Designing a minibinder against a phosphohistidine phosphatase

The target, a phosphohistidine phosphatase from a Verrucomicrobiales bacterium: MADKHLILVRHAKSSWTDPRLPDHDRPLNARGMRNAPLMGARVQALGILADALITSSALRARTTAEHFLDALDPTPAKLRVEWDLYHADVATWLAFMETLPDTWSSVMAFGHNPGLTELAADVWDLPVNNVPTCGVLCLTFTGPTWKETATRHPVTALFDYPKNPSNLPEVLR

The starting design, a 63-residue minibinder: MSRTLALRLESGGEVIIPDRALSEFSPELRARLSEAFRGRLSPEEREEVARLAVEEFRARMRA

Computed backbone of the complex, before any changes:
Amino acid sequence: MADKHLILVRHAKSSWTDPRLPDHDRPLNARGMRNAPLMGARVQALGILADALITSSALRARTTAEHFLDALDPTPAKLRVEWDLYHADVATWLAFMETLPDTWSSVMAFGHNPGLTELAADVWDLPVNNVPTCGVLCLTFTGPTWKETATRHPVTALFDYPKNPSNLPEVLR
Amino acid sequence: MSRTLALRLESGGEVIIPDRALSEFSPELRARLSEAFRGRLSPEEREEVARLAVEEFRARMRA
Repeated sequence: MADKHLILVRHAKSSWTDPRLPDHDRPLNARGMRNAPLMGARVQALGILADALITSSALRARTTAEHFLDALDPTPAKLRVEWDLYHADVATWLAFMETLPDTWSSVMAFGHNPGLTELAADVWDLPVNNVPTCGVLCLTFTGPTWKETATRHPVTALFDYPKNPSNLPEVLR
Repeated sequence: MSRTLALRLESGGEVIIPDRALSEFSPELRARLSEAFRGRLSPEEREEVARLAVEEFRARMRA
């Protein structure tokens, strides 16, 4: 059966400590450096596979993707940079999906909000109000092609993200 | 509006299953998911169904 799997990852938390850096060049902060390998390990433990990893050109996305690739090792997948994913909107994400080789059954892609949240909530009607930093949305579509997949709703989704008490205000714990 | 089921995993993540996807699961799991949509599963039963759904997800990904 020819399923297509799209694994969407919002980059891990970035730093704002150097206001002179262009947005494109902002690095991960300490929390992001902790969460990227954590979430990569959780993705690996769930048995998620990827034929390719494709990342926004932003430093924070590339760094997140490198940690996920390391966590998936050993893997034949290669990490590729796709400049169009930098702050991609919904239309750009859907067009990107149409370009994917049909020999790839599973693709992991790294990008930004609000595009990722809008895909989940508005295009696919998933009960996801926000994709947090380093959030992972693994989507399964039925169909032999990425072109068809770009016009469909996923049949299932796995949604995971960094979950620990330190992410909540102390008063809410 | 289509109904969706969100089943919590021990890891803290969720499996999200819209009712339109029921036919994509094995008949045995589909029956249990149908009961979950009706609110008829205990917390322990929901947790087991979530694990089974992830196992079928893994099997589909490896096929």

The site centres on the target's V155 to D160 strand, flanked by loop residues such as P127 and by a largely hydrophobic patch of L46, I48, L49 and C138. The binder's second strand pairs with that target strand through the backbones of E14 and I16. Its first helix lies against target V155, while its third helix sets F57, R58 and M61 on the patch and R60 beside target D3.

All structures and binding outcomes here are computer predictions, not measurements. Mutations always refer to the binder, and each mutant is made from and compared with the baseline, the best design up to that point.

What does E24K, in the first helix, do to binding?

Prediction: The mutant is expected to be a much weaker binder. The glutamate rests against target V155, whereas the lysine leans on target T142 instead. Losing the valine contact may matter, as may the charge reversal, though no salt bridge with the target is broken. The starting design remains the baseline.

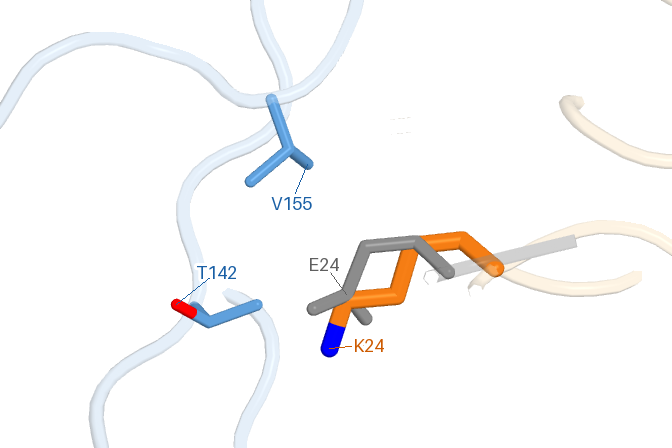
E24K near target T142 and V155, with the old side chain in gray, the new one in orange and target residues in blue. Throughout, dashed lines are the polar contacts of just the one model drawn; the description keeps to bonds found in a majority of the models.

How does P18E, at the end of the second strand, compare?

Prediction: It is predicted to diminish binding. Proline sits against target V155, while glutamate only grazes target W124, L126 and V155. A flexible, charged side chain is probably a poor substitute for a rigid ring beside these nonpolar residues, and P18 stays.

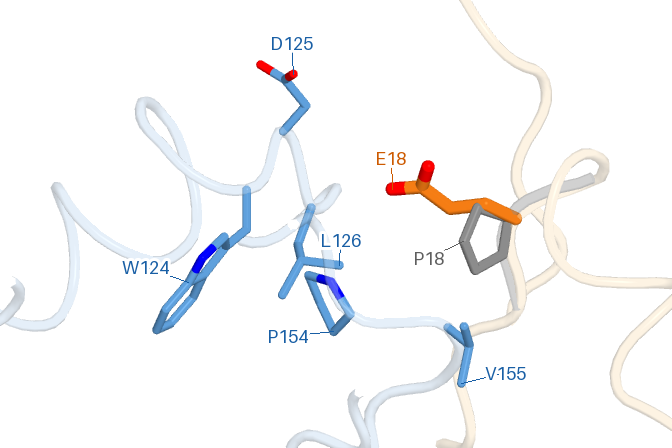
P18E with target W124, L126, P154 and V155.

What follows from G13Y, at the start of that strand?

Prediction: A weaker binder is expected. The glycine backbone hydrogen-bonds to target D160. Tyrosine lies against target L46, L158 and D160, but the bond is gone. The extra packing apparently fails to make up for a backbone arrangement that glycine adopts easily, so the mutation is dropped.

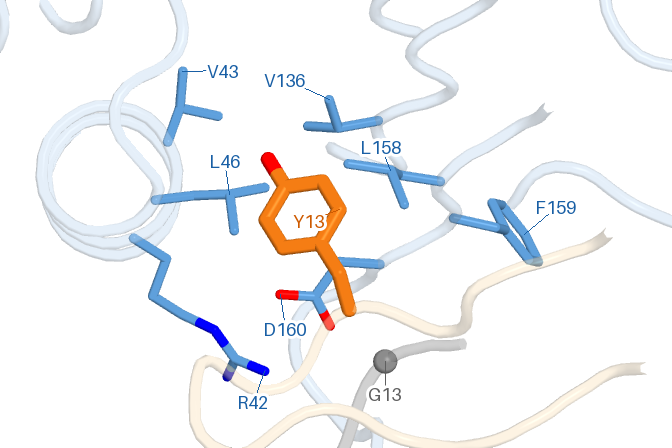
G13Y among target residues including L46, L158 and D160.

How does E10A/E14Y, in a loop and the second strand, fare?

Prediction: The pair is predicted to boost binding greatly. Position 10 has no lasting contact with the target before or after. Y14 keeps the backbone hydrogen bond to target F159 and adds packing against target Y161. Aromatic contact beside the paired strands is a plausible cause, although neither mutation is tested alone. Both enter the baseline.

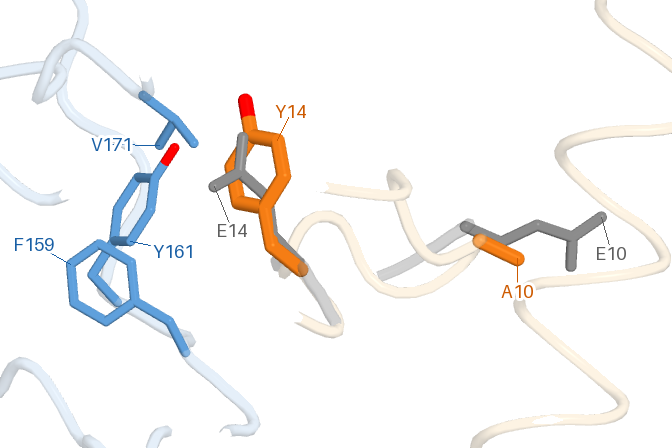
E14Y and E10A, with target F159, Y161 and V171.

What about Y14H/R58E, in the second strand and third helix?

Prediction: This mutant is expected to be a far weaker binder. H14 holds the backbone bond to target F159 but trades target Y161 for L168. E58 gives up the arginine's hydrogen bonds to the backbone of target A45 and L46. Elsewhere, binder V15 leaves target L158, while binder G13 bonds to target D160. This mutant cannot apportion the blame, and neither mutation is kept.

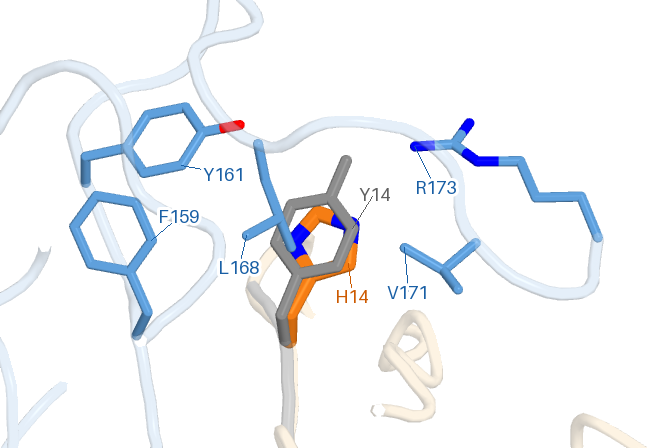
Y14H with target F159, Y161 and L168.

Does A6R, in the first strand, alter binding?

Prediction: It is predicted to diminish binding. Alanine merely brushes target L172, whereas arginine lies against target P127 and hydrogen-bonds to its backbone. These added contacts do not explain the decline, a reminder that more contact need not mean a better design. A6 is retained.

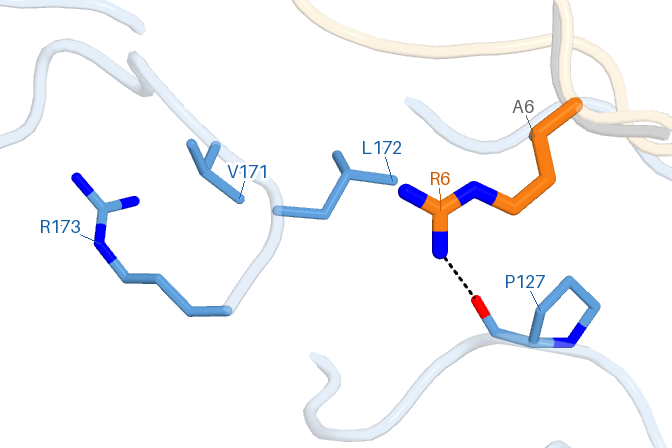
A6R with target P127, V171, L172 and R173.

What is the effect of R62W, near the end of the third helix?

Prediction: A much weaker binder is expected. In the baseline, the arginine has only glancing contact with target L49. Tryptophan settles on that leucine and bonds to the backbone of target G47, but binder F57 loses its contact with target I48. The bulky ring may nudge the helix out of position. The baseline is unchanged.

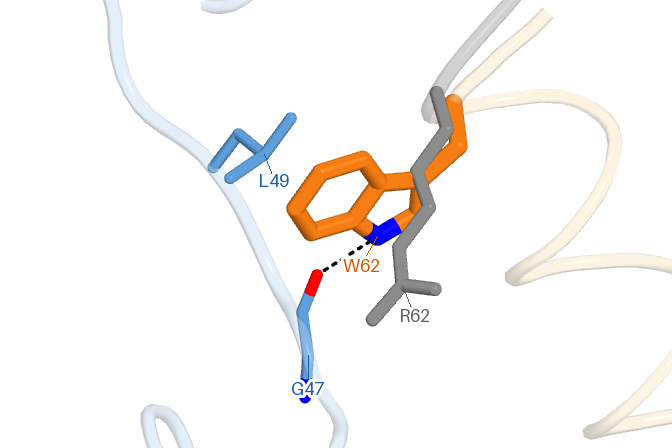
R62W beside target G47 and L49.

What does R58E do by itself?

Prediction: Alone, it is predicted to diminish binding sharply. Arginine packs against target L46 and hydrogen-bonds to the backbone of target A45 and L46. Glutamate cannot donate such bonds to carbonyl oxygens, and it hardly reaches target L46 and G47. Binder F57 also loses target L158, and new bonds from binder R8 and G12 to target P165 and N164 evidently do not compensate. R58E could therefore account for the earlier double mutant's decline, leaving the effect of Y14H unknown. R58 stays.

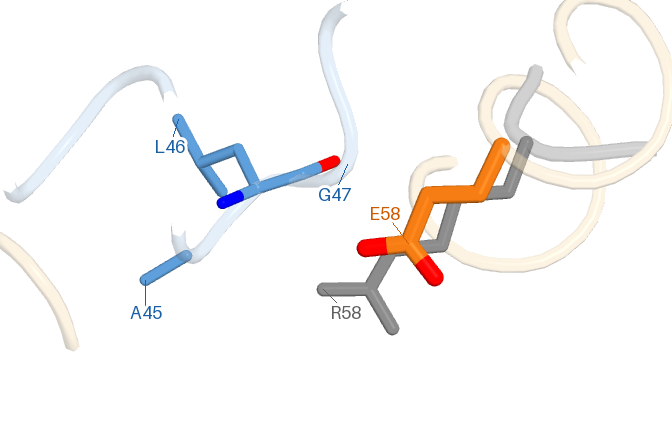
R58E with target A45, L46 and G47.

How does valine fare at the end of the second strand, in P18V?

Prediction: The mutant is expected to be a weaker binder. Proline, now only skimming target P154 and V155, gives way to a valine that forms a backbone hydrogen bond with V155. However, binder I16 loses its packing on target A157, and binder E24 its packing on target V155. Since charged and nonpolar replacements both fall short, proline's value may lie in shaping the turn into the first helix. It is kept.

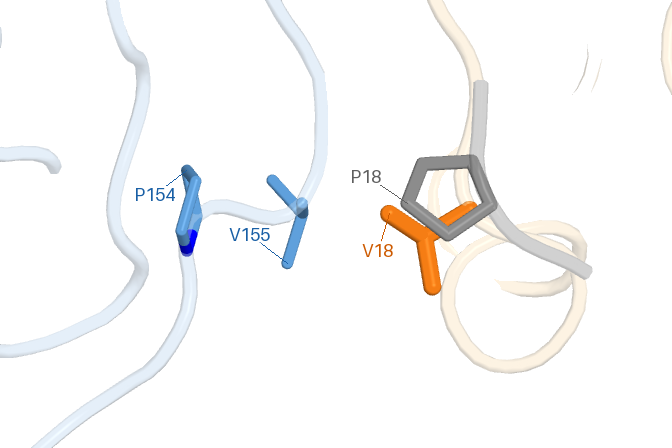
P18V next to target P154 and V155.

What comes of A6F/R46N, in the first strand and third helix?

Prediction: Together they are predicted to diminish binding greatly. F6 lacks even the alanine's light touch on target L172, and binder position 46 has no stable target contact in either form. Binder R60 gains some packing against target D3. The contacts offer no clear explanation, and neither mutation can be singled out. Both are discarded.

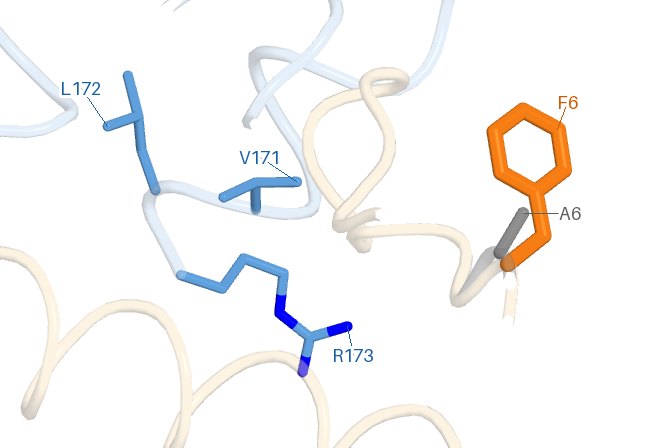
A6F near target V171, L172 and R173.

How does R8Y/P18Y, with a tyrosine in each strand, compare?

Prediction: A far weaker binder is expected. In the baseline, R8 just reaches target K163, and P18 lightly touches target P154 and V155. The mutant cannot be placed reliably on the target, so its contacts are unknown. The result fits the earlier preference for proline, but R8Y could also be responsible. Neither is carried forward.

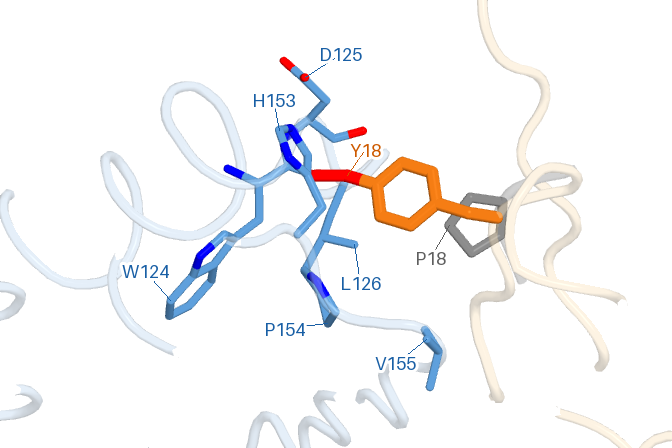
P18Y with target residues including W124, L126, P154 and V155.

What does F25H, in the loop after the first helix, do?

Prediction: It is predicted to boost binding. Phenylalanine rests on target T156, whereas histidine hydrogen-bonds to the backbone of target V155. Neighbouring binder E24 also gains contact with target T142. A ring that can satisfy a backbone polar group seems to suit this strand edge better than a purely hydrophobic one. F25H joins the baseline.

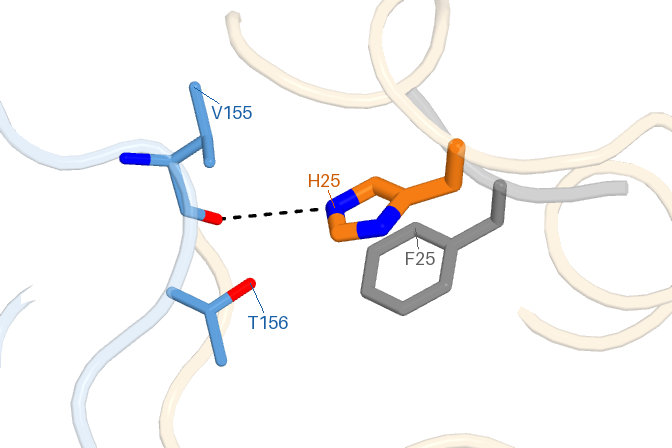
F25H beside target V155 and T156.

What follows from A21M/F57W, in the first and third helices?

Prediction: Binding is expected to stay about the same. M21 meets target V155, as alanine does. W57 preserves the phenylalanine's packing on target I48, C138 and L158, adds target L46 and hydrogen-bonds to target T140. Binder R20, H25 and R60 gain contacts too, but binder R58 loses its bond to target A45. Gains and losses may cancel, and the baseline stands.

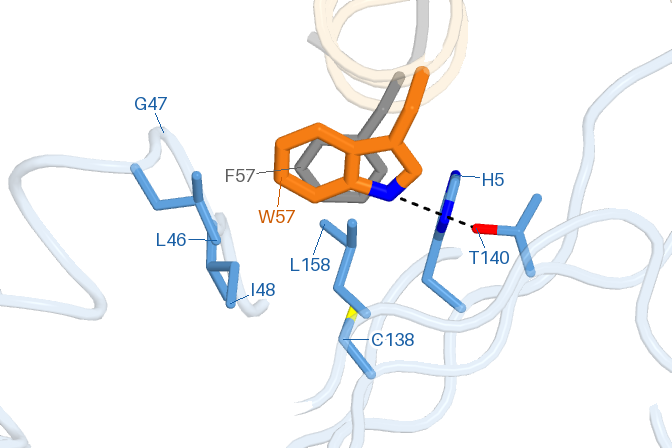
F57W among target L46, I48, C138, T140 and L158.

Does D19R, at the start of the first helix, make a difference?

Prediction: Essentially no change in binding is predicted. Neither side chain makes steady contact with the target, which probably explains why the charge reversal is tolerated. The mutation is not adopted.

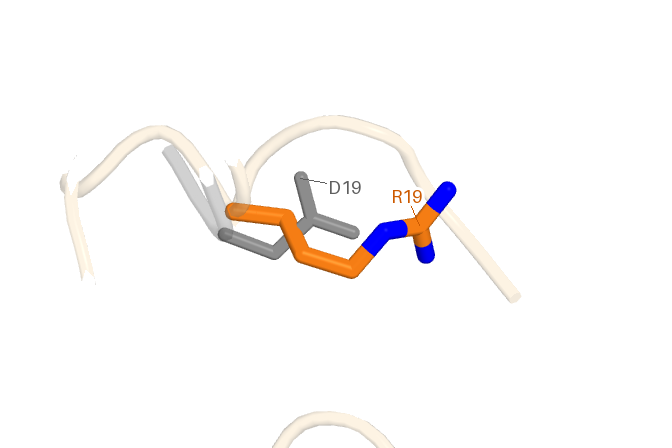
D19R, with no target residue near enough to be drawn.

How does R20M/V54L, in the first and third helices, fare?

Prediction: The mutant is expected to bind about as well as the baseline. R20 and V54 only graze target H153 and L46, respectively, and M20 and L54 turn those touches into real packing. Firmer contact at these apparently peripheral spots brings no net gain, so the pair is left out.

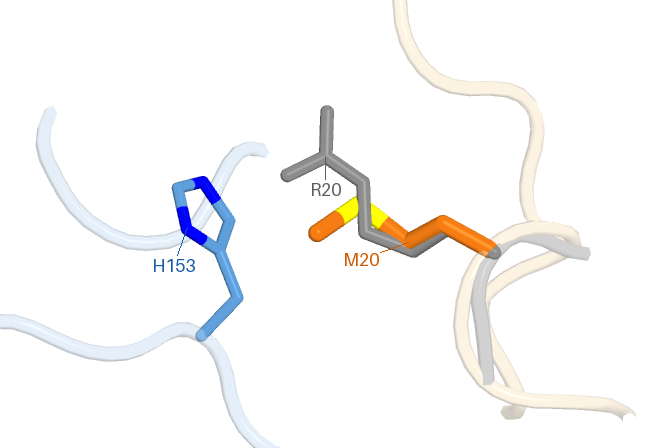
R20M beside target H153.

What is the effect of R8P/M61D, in the first strand and third helix?

Prediction: It is predicted to diminish binding severely, and no dependable bound arrangement emerges. In the baseline, R8 has no lasting target contact, while M61 nestles against target H5, I48 and L49. Aspartate would bring charge to that largely hydrophobic spot, and proline could disrupt the binder's strand. Either might be the cause, and both are dropped.

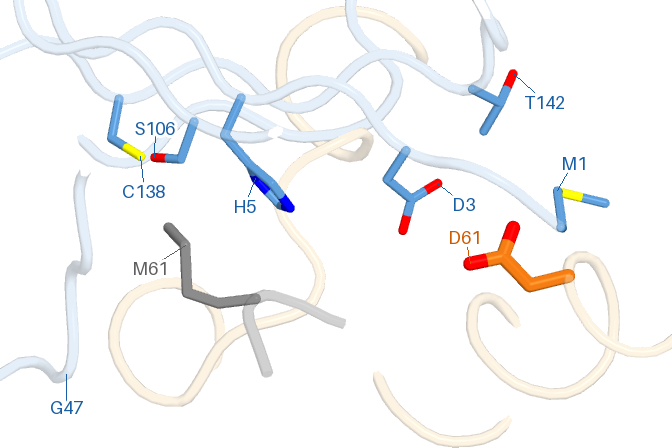
M61D, laid onto the earlier design's pose, with target residues including D3, H5, G47 and C138.

What about Y14L/R60F, in the second strand and third helix?

Prediction: The mutant is expected to be a much weaker binder, with no trustworthy placement on the target. Baseline Y14 lies against target Y161 and L172, and R60 forms a salt bridge with target D3. Leucine lacks the aromatic ring and phenylalanine lacks the charge, but their separate costs are unknown. The baseline is kept.

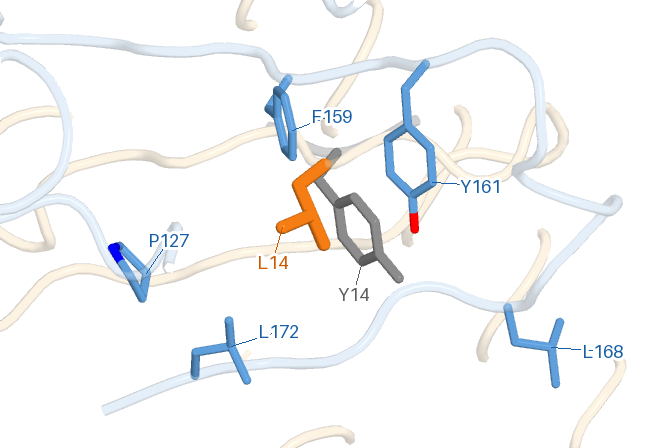
Y14L with target F159, Y161, L168 and L172.

The best design overall carries E10A/E14Y/F25H and is expected to be a much stronger binder than the start, with a confidently modelled interface.

Its sequence: MSRTLALRLASGGYVIIPDRALSEHSPELRARLSEAFRGRLSPEEREEVARLAVEEFRARMRA

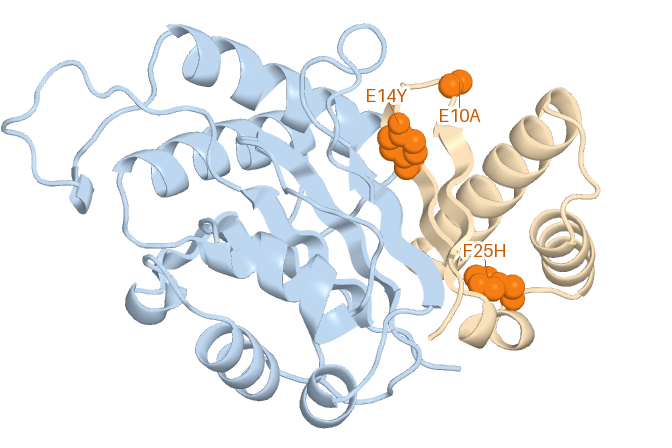
The whole final complex, with the target in pale blue, the binder in pale orange and side chains that differ from the start as orange spheres.

The predictions favor a binder whose strand pairs with target A157 and F159 through positions 16 and 14. Nonpolar V15 and I16 cover target L158, A157 and P127, and tyrosine at 14 reaches target Y161 and L172, though its benefit is seen only together with E10A. Around target V155, they favor glutamate over lysine at binder position 24 and a hydrogen-bonding histidine over phenylalanine at 25.

On the binder's third helix, the favored arrangement has an aromatic ring at 57 and hydrophobic M61 against the target's I48 patch, R58 donating hydrogen bonds to the backbone of target A45 and L46, and R60 paired with target D3. Of these, only R58 is tested by a single mutation.

The predictions argue against replacing binder P18, putting glutamate at 58, or introducing arginine at 6, tyrosine at 13 or tryptophan at 62. Those last three all add contacts and still diminish predicted binding, so preserving the existing fit appears to matter more here than enlarging the interface.